Student: The target is a pyridoxamine 5'-phosphate oxidase family protein from Actinomycetota: MSQNVPLDELETAATAYGDTAYAVINSTEGAPRVTHVRTRFVGELIEILLGRGAASAARSNPSMSLVWPATADQSMSLIADGQAEVLEEPTPETAVRVRVTGAVRHRPAP

The starting binder is a nanobody: DVQLQASGGGSVQAGGSLRLSCVASQNISSFFVIGWYRQVPGSQRERVALIFGREPVYAGSVEGRFTISRDNAKNSIYLQMNNLKPEDSAVYYCRAILNSEYWGQGTQVTVSS

Predicted structure:
């Protein structure tokens, strides 16, 4: 079961999980790329650094998600979907800005 | 448009220190990424150090010897370079990302053995 998170409440919600998340990046071929990233909120935009391969994939397909897994203090996971904007030619630490389009809290498996 | 002005380069003997400075034309507190790159003739620019959020990231070859910092009040980004080696000789460039990528002009660092 998922509970909608209004976008103007997302930063506050995410703060309870800390300042890292998993980025899930679509690939043109094969499994999505999943990488652990530090997050920084600027309004409803989320700034992250991606490795070269993940950044290249995000440039080709900008749809992506960020997942804050459930913790001892947060019984539900937080998931944000958005569109990546890759701000430079990919490097091992590529600047990417995520424009969030929707967010939910998601119940973890029992 | 962001303008970056780098300075502080020069000549120094191996084991010496230099401090590079980069002054931005606007407030840097909102910058996404700030950092320093370097380039020797015939090679691509390589990352030396960057700040994203709270934590700096360094190239392995400079970790423990170089320190990147910022002074938001002075709109300035610094690179303290200690225990310099001849292989550190390069043109050093400051770099910032806000809405896109911006580069300063280079400052030459020359380390003699």
């Amino acid at each position: 079961m998922s509970q909608n998170v209004p976008l103007d409440e997302l930063e506050t919600a995410a703060t309870a999980y800390g300042d890292t998340a998993y980025a899930v990046i679509n690939s043109t071929e094969g499994a999505p790329r999943v990488t652990h990233v530090r997050t920084r909120f600027v309004g409803e935009l989320i700034e992250i650094l991606l490795g070269r391969g993940a950044a290249s994939a995000a440039r080709s397909n900008p749809s992506m998600s960020l997942v804050w897994p459930a913790t001892a203090d947060q019984s539900m996971s937080l998931i944000a979907d958005g569109q990546a904007e890759v701000l430079e030619e990919p490097t091992p630490e590529t600047a990417v800005r995520v424009r969030v389009t929707g967010a939910v809290r998601h119940r973890p498996a029992p | 448009d962001v303008q970056l002005q780098a300075s502080g380069g020069g000549s120094v003997q191996a084991g010496g220190s230099l401090r590079l400075s980069c002054v931005a034309s606007q407030n840097i507190s909102s910058f996404f990424v700030i950092g320093w790159y370097r380039q020797v003739p015939g090679s691509q620019r390589e990352r030396v150090a960057l700040i994203f959020g709270r934590e700096p990231v360094y190239a392995g070859s400079v970790e423990g010897r170089f320190t990147i910092s910022r002074d938001n009040a002075k709109n300035s980004i610094y690179l303290q370079m200690n225990n310099l080696k001849p292989e550190d000789s390069a043109v050093y460039y400051c770099r910032a990302i806000l809405n896109s990528e911006y580069w300063g002009q280079g400052t030459q660092v020359t380390v003699s053995s």

How does it sit, numbering each chain sequentially?

Tutor: All structures and binding changes here are computed, with none measured experimentally. The binder's CDR1 Phe32 lies against target Glu47, Leu87, Ala95, Val96 and Arg97, and its CDR2 Phe52 against target Arg38, Arg40, Glu47, Ile48 and Leu49. Framework Arg47 and CDR3 Arg95 form salt bridges with target Glu93 and Glu88, respectively.

Student: What about G53A and E55D in CDR2? Neither original residue touches the target consistently.

Tutor: Predicted binding is improved, and this mutant becomes the baseline. Asp55 forms a salt bridge with target Arg38, which Ala53 grazes. The shorter acid may position its charge better, though either edit could contribute.

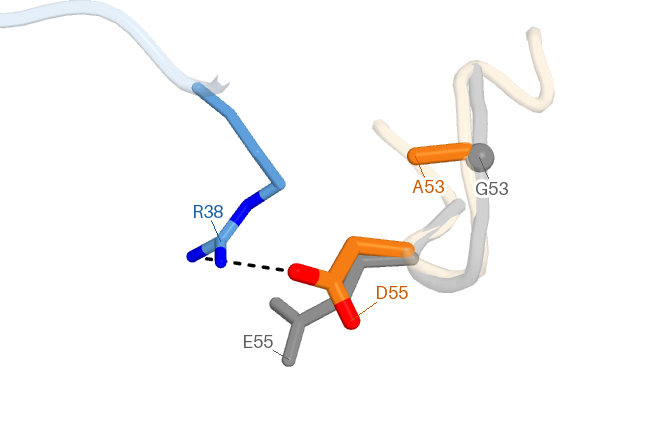
E55D and G53A near target Arg38, with old side chains gray, new ones orange and target residues blue. Here and below, any dashes link polar atoms that lie close in one sampled model; only those that persist from model to model count as bonds in the text.

Student: And F31Y with F32L in CDR1? Phe31's backbone hydrogen-bonds to target Arg40, and Phe32 covers the patch around target Leu87.

Tutor: Predicted binding is far weaker. No reliable pose emerges, so contacts cannot explain it, but leucine may fill that patch less well than a broad ring.

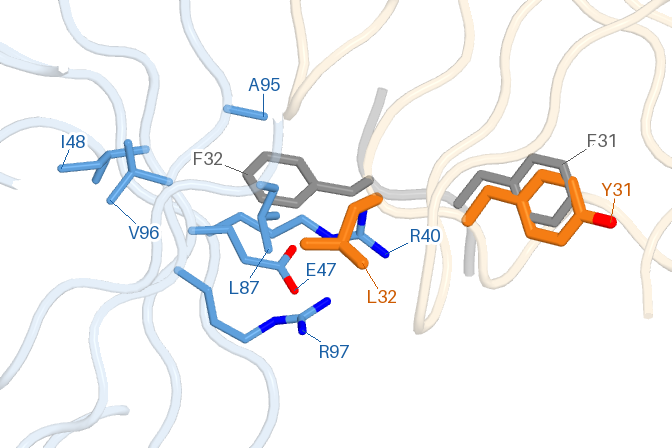
F32L and F31Y with target Arg40, Leu87 and Val96.

Student: What of V33L, D55E and L98W? Val33 skims target Leu49 and Ala95, Asp55 pairs with target Arg38, and CDR3 Leu98's backbone bonds to target Arg97.

Tutor: They are predicted to be harmful. Leu33 rests against target Leu49 and Trp98 keeps the backbone bond, but Glu55 loses the salt bridge, a plausible cause.

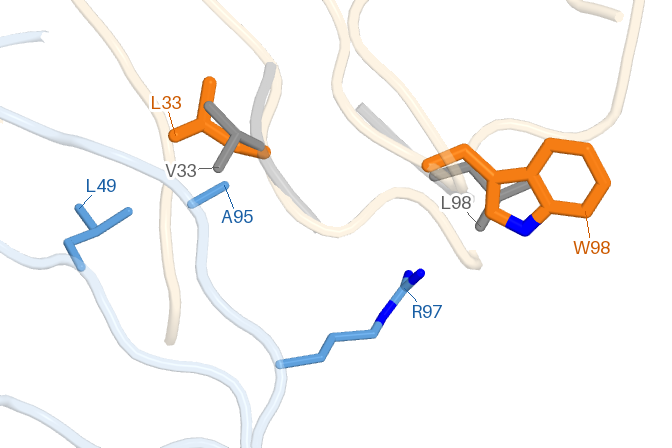
L98W and V33L with target Leu49, Ala95 and Arg97.

Student: How about S29L, D55L and S100T? CDR1 Ser29 brushes target Arg40, Asp55 has its salt bridge, and CDR3 Ser100 makes no lasting contact.

Tutor: Predicted affinity is higher, making this the baseline. Leu29's backbone bonds to target Arg40, Leu55 lies against target Arg38, and Thr100 stays clear. Arginine's hydrocarbon stem suits nonpolar partners, so packing and the added bond may outweigh the lost charge pair.

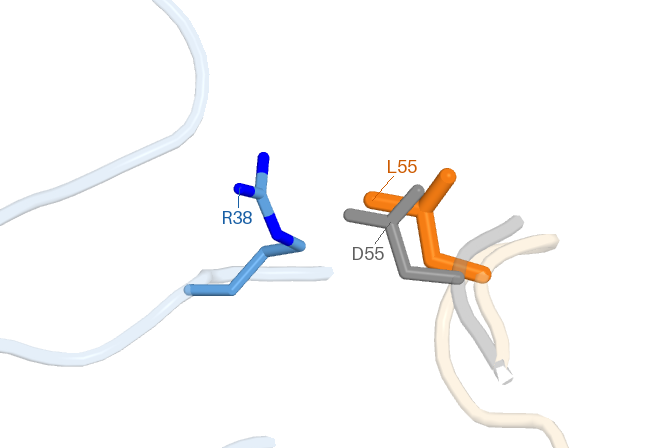
D55L beside target Arg38.

Student: Take F31L and L50W. Phe31 has its backbone bond, while CDR2 Leu50 lightly touches target Leu49 and Glu93.

Tutor: That is a predicted loss. Leu31 keeps the bond, and Trp50 settles on target Glu93 while binder Val57 loses contact there. The large indole may displace its neighbour.

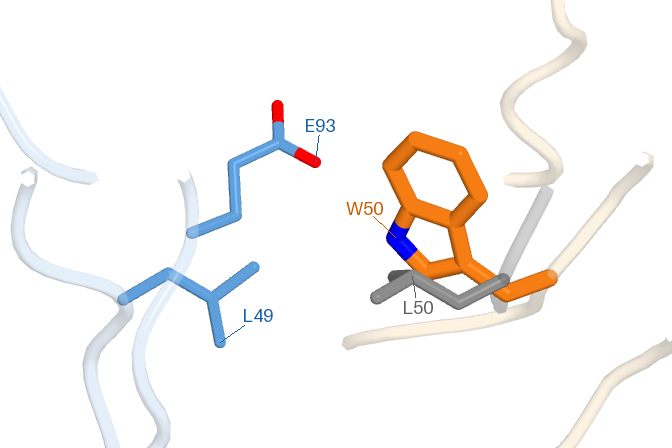
L50W with target Leu49 and Glu93.

Student: And A53Y with L98A? Ala53 now sits against target Arg38, and Leu98 bonds to target Arg97.

Tutor: Predicted binding is greatly reduced. Tyr53 lies on target Arg40 instead, and Ala98 retains the backbone bond. Position 53 may lack room for a ring, although trimming Leu98 could also matter.

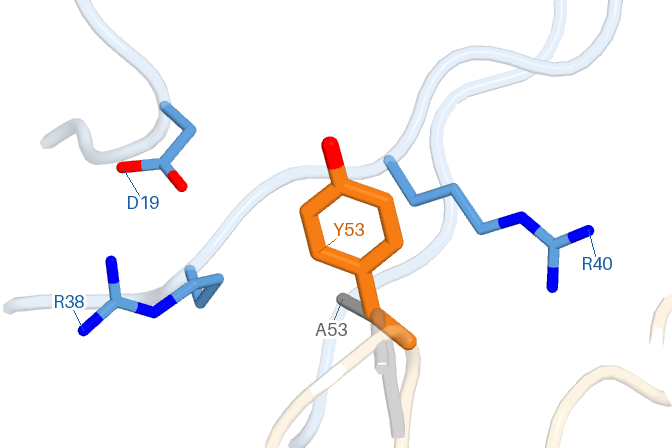
A53Y with target Asp19, Arg38 and Arg40.

Student: What happens with F31I and V57Q? Phe31 bonds to target Arg40, and CDR2 Val57 leans on target Glu93.

Tutor: Predicted binding is essentially unchanged, so the baseline stays. Ile31 preserves the bond, while Gln57 just reaches target Leu49 and Glu93. Position 31 probably tolerates substitution because it bonds through its main chain.

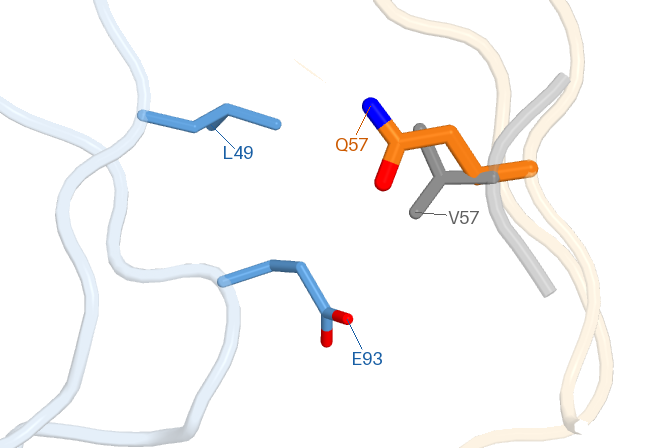
V57Q with target Leu49 and Glu93.

Student: Consider F31D, F32R and R95K. The old residues supply the bond to target Arg40, the packing around target Leu87 and the salt bridge to target Glu88.

Tutor: Predicted affinity is far lower, and the pose is too uncertain to read. Putting a charge on Phe32's largely nonpolar patch is probably costly, but the edits cannot be separated.

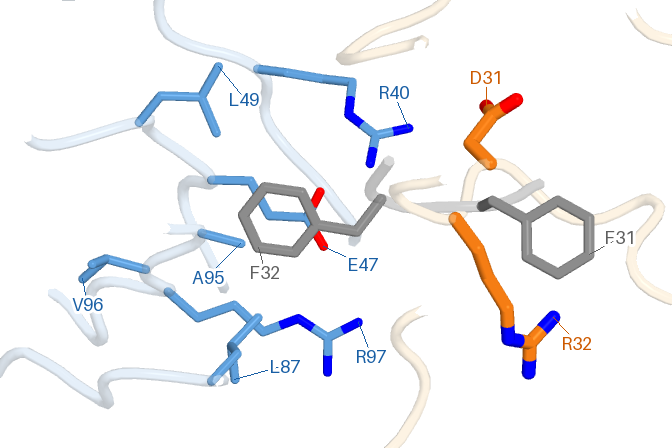
F32R and F31D with target Arg40, Glu47, Leu87 and Arg97.

Student: What about L29I and F32M? Leu29 bonds to target Arg40, and Phe32's patch in this baseline includes target Ile48.

Tutor: Predicted binding is weaker. Ile29 keeps the bond, but Met32 misses target Ile48 and Val96. Binder Phe52 also loses target Arg40, and binder Val57 loses target Glu93. A flexible chain may seat the interface less well than a rigid ring.

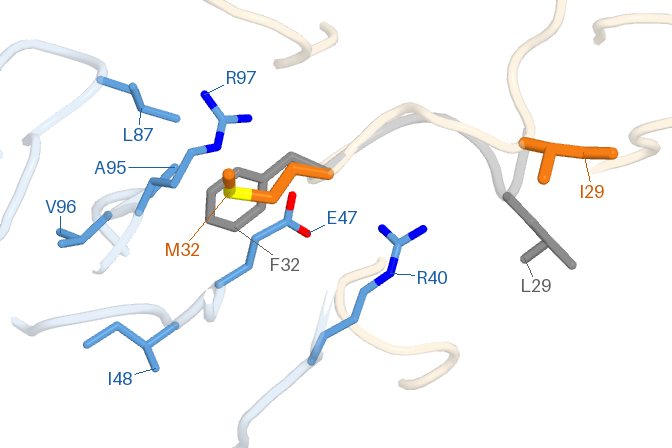
F32M and L29I with target Arg40, Ile48, Leu87 and Val96.

Student: And L29S, V33T and I97V? Leu29 has its backbone bond, Val33 grazes target Leu49, and CDR3 Ile97 contacts target Leu87 and Glu88.

Tutor: The set is predicted to be harmful. Ser29 loses the bond, Thr33 still grazes, and Val97 trades target Glu88 for Ala95. Binder Leu50 gains target Glu93, while Phe52 leaves target Arg40. A looser hold on that arginine may contribute.

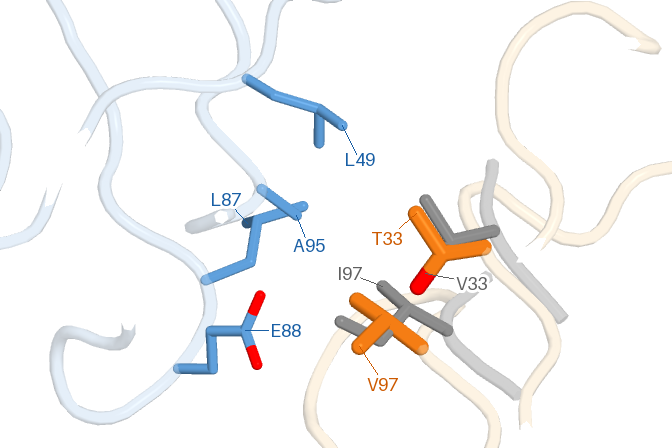
I97V and V33T with target Leu49, Leu87, Glu88 and Ala95.

Student: How do F31W, F52H and L55D fare? Phe31 bonds to target Arg40, Phe52 spans the strands bearing target Arg38 and Leu49, and Leu55 touches Arg38.

Tutor: They bring a large predicted loss, with no dependable pose. Smaller, more polar histidine may replace Phe52 poorly, though its effect is not isolated.

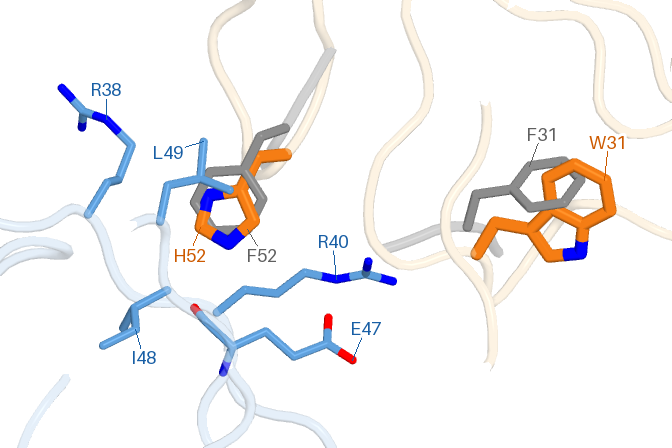
F52H and F31W with target Arg38, Arg40 and Leu49.

Student: What of S30G, A53L and V57D? CDR1 Ser30 brushes target Arg40, Ala53 meets target Arg38, and Val57 meets target Glu93.

Tutor: Predicted binding is much weaker, and the binder's placement is unresolved. Leu53 might crowd the interface, Asp57 might repel target Glu93, or glycine might loosen the loop.

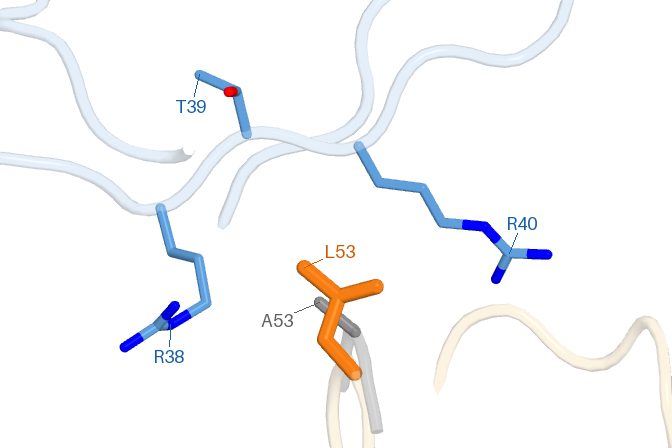
A53L with target Arg38, Thr39 and Arg40.

Student: Take F31Y, V57I and I97V. Phe31 bonds to target Arg40, Val57 touches target Glu93, and Ile97 touches target Leu87 and Glu88.

Tutor: Predicted affinity is lower. Tyr31 and Ile57 preserve their contacts, but Val97 reaches only target Leu87. Both Val97 mutants lose packing against target Glu88, suggesting that isoleucine's extra carbon is useful.

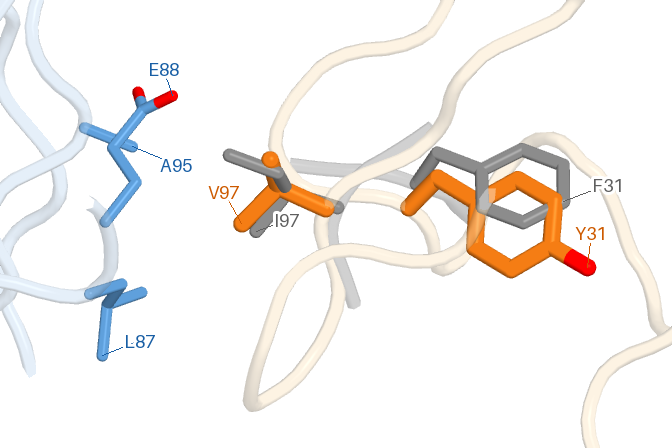
I97V and F31Y with target Leu87, Glu88 and Ala95.

Student: And L29I, F52Q and I97Y? Leu29 bonds to target Arg40, Phe52 covers its strands, and Ile97 rests on target Leu87 and Glu88.

Tutor: Predicted binding is sharply reduced. Without a trustworthy pose, lost aromatic packing at 52 and excess bulk at 97 remain only possibilities.

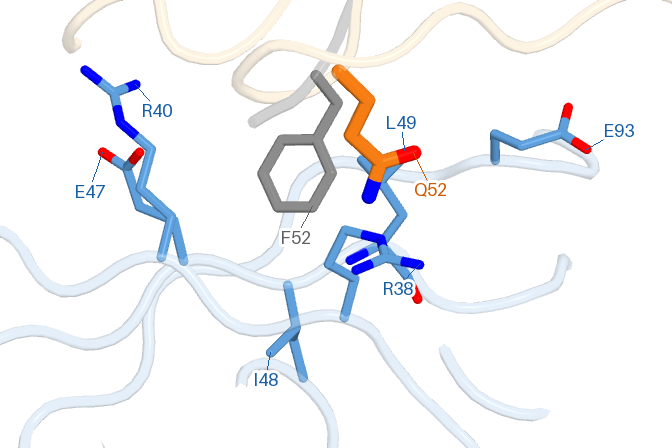
F52Q laid onto the baseline's pose, with target Arg38, Arg40, Glu47 and Leu49.

Student: What about F32M, A53Y and L98K? Phe32 fills its patch, Ala53 touches target Arg38, and Leu98 bonds to target Arg97.

Tutor: They are predicted to be very harmful. Lys98 keeps the bond, but Met32 misses target Ile48 and Arg97. Tyr53 lies on target Arg40, which Phe52 loses, and Leu55 leaves target Arg38. Bulk at 53 may disturb its CDR2 neighbours.

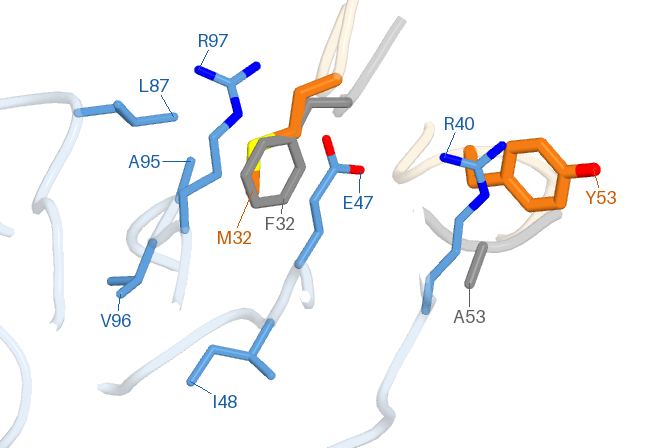
F32M and A53Y with target Arg40, Ile48, Leu87 and Arg97.

Student: How about F31L, L55D and P56I? Phe31 bonds to target Arg40, Leu55 rests on target Arg38, and CDR2 Pro56 has no stable contact.

Tutor: Predicted binding is stronger, and this becomes the baseline. Leu31 keeps the bond and Ile56 stays clear. Asp55 both packs and forms a salt bridge with target Arg38. Binder Arg54 replaces Ala53 against that arginine, despite their like charges, and pairs with target Asp19. Removing proline may let the loop rearrange into this network, but no edit earns sole credit.

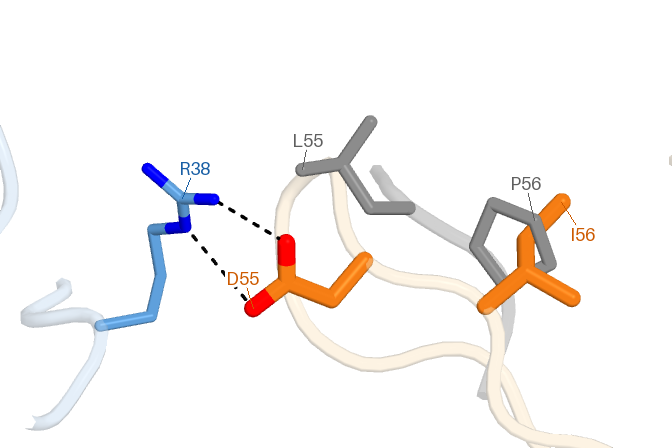
L55D and P56I near target Arg38.

Student: Which design comes out best overall?

Tutor: That one, with a confident modelled interface and far stronger predicted binding than the start. It carries S29L, F31L, G53A, E55D, P56I and S100T: DVQLQASGGGSVQAGGSLRLSCVASQNILSLFVIGWYRQVPGSQRERVALIFARDIVYAGSVEGRFTISRDNAKNSIYLQMNNLKPEDSAVYYCRAILNTEYWGQGTQVTVSS

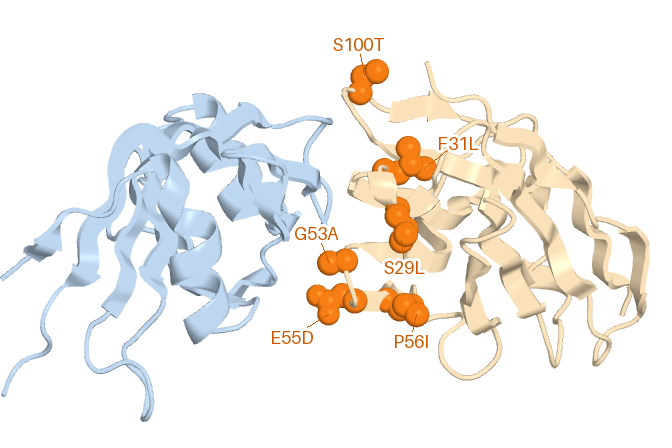
The final complex, with target pale blue, binder pale orange and side chains differing from the start as orange spheres.

Student: So what does this target want from a binder?

Tutor: The predictions favor phenylalanine at binder positions 32 and 52 across the target's strands, and Ile97 against target Leu87 and Glu88. Binder positions 29 and 31 offer backbone bonds to target Arg40, as 98 does to target Arg97, and leucine serves at each. Around these, binder Arg47, Arg54, Asp55 and Arg95 pair with target Glu93, Asp19, Arg38 and Glu88, respectively, though leucine also suits 55. Since the edits come in groups, the cautions are inferences: avoid replacing either central ring, adding bulk at 50 or 53, shortening Ile97, or putting an acid at 57.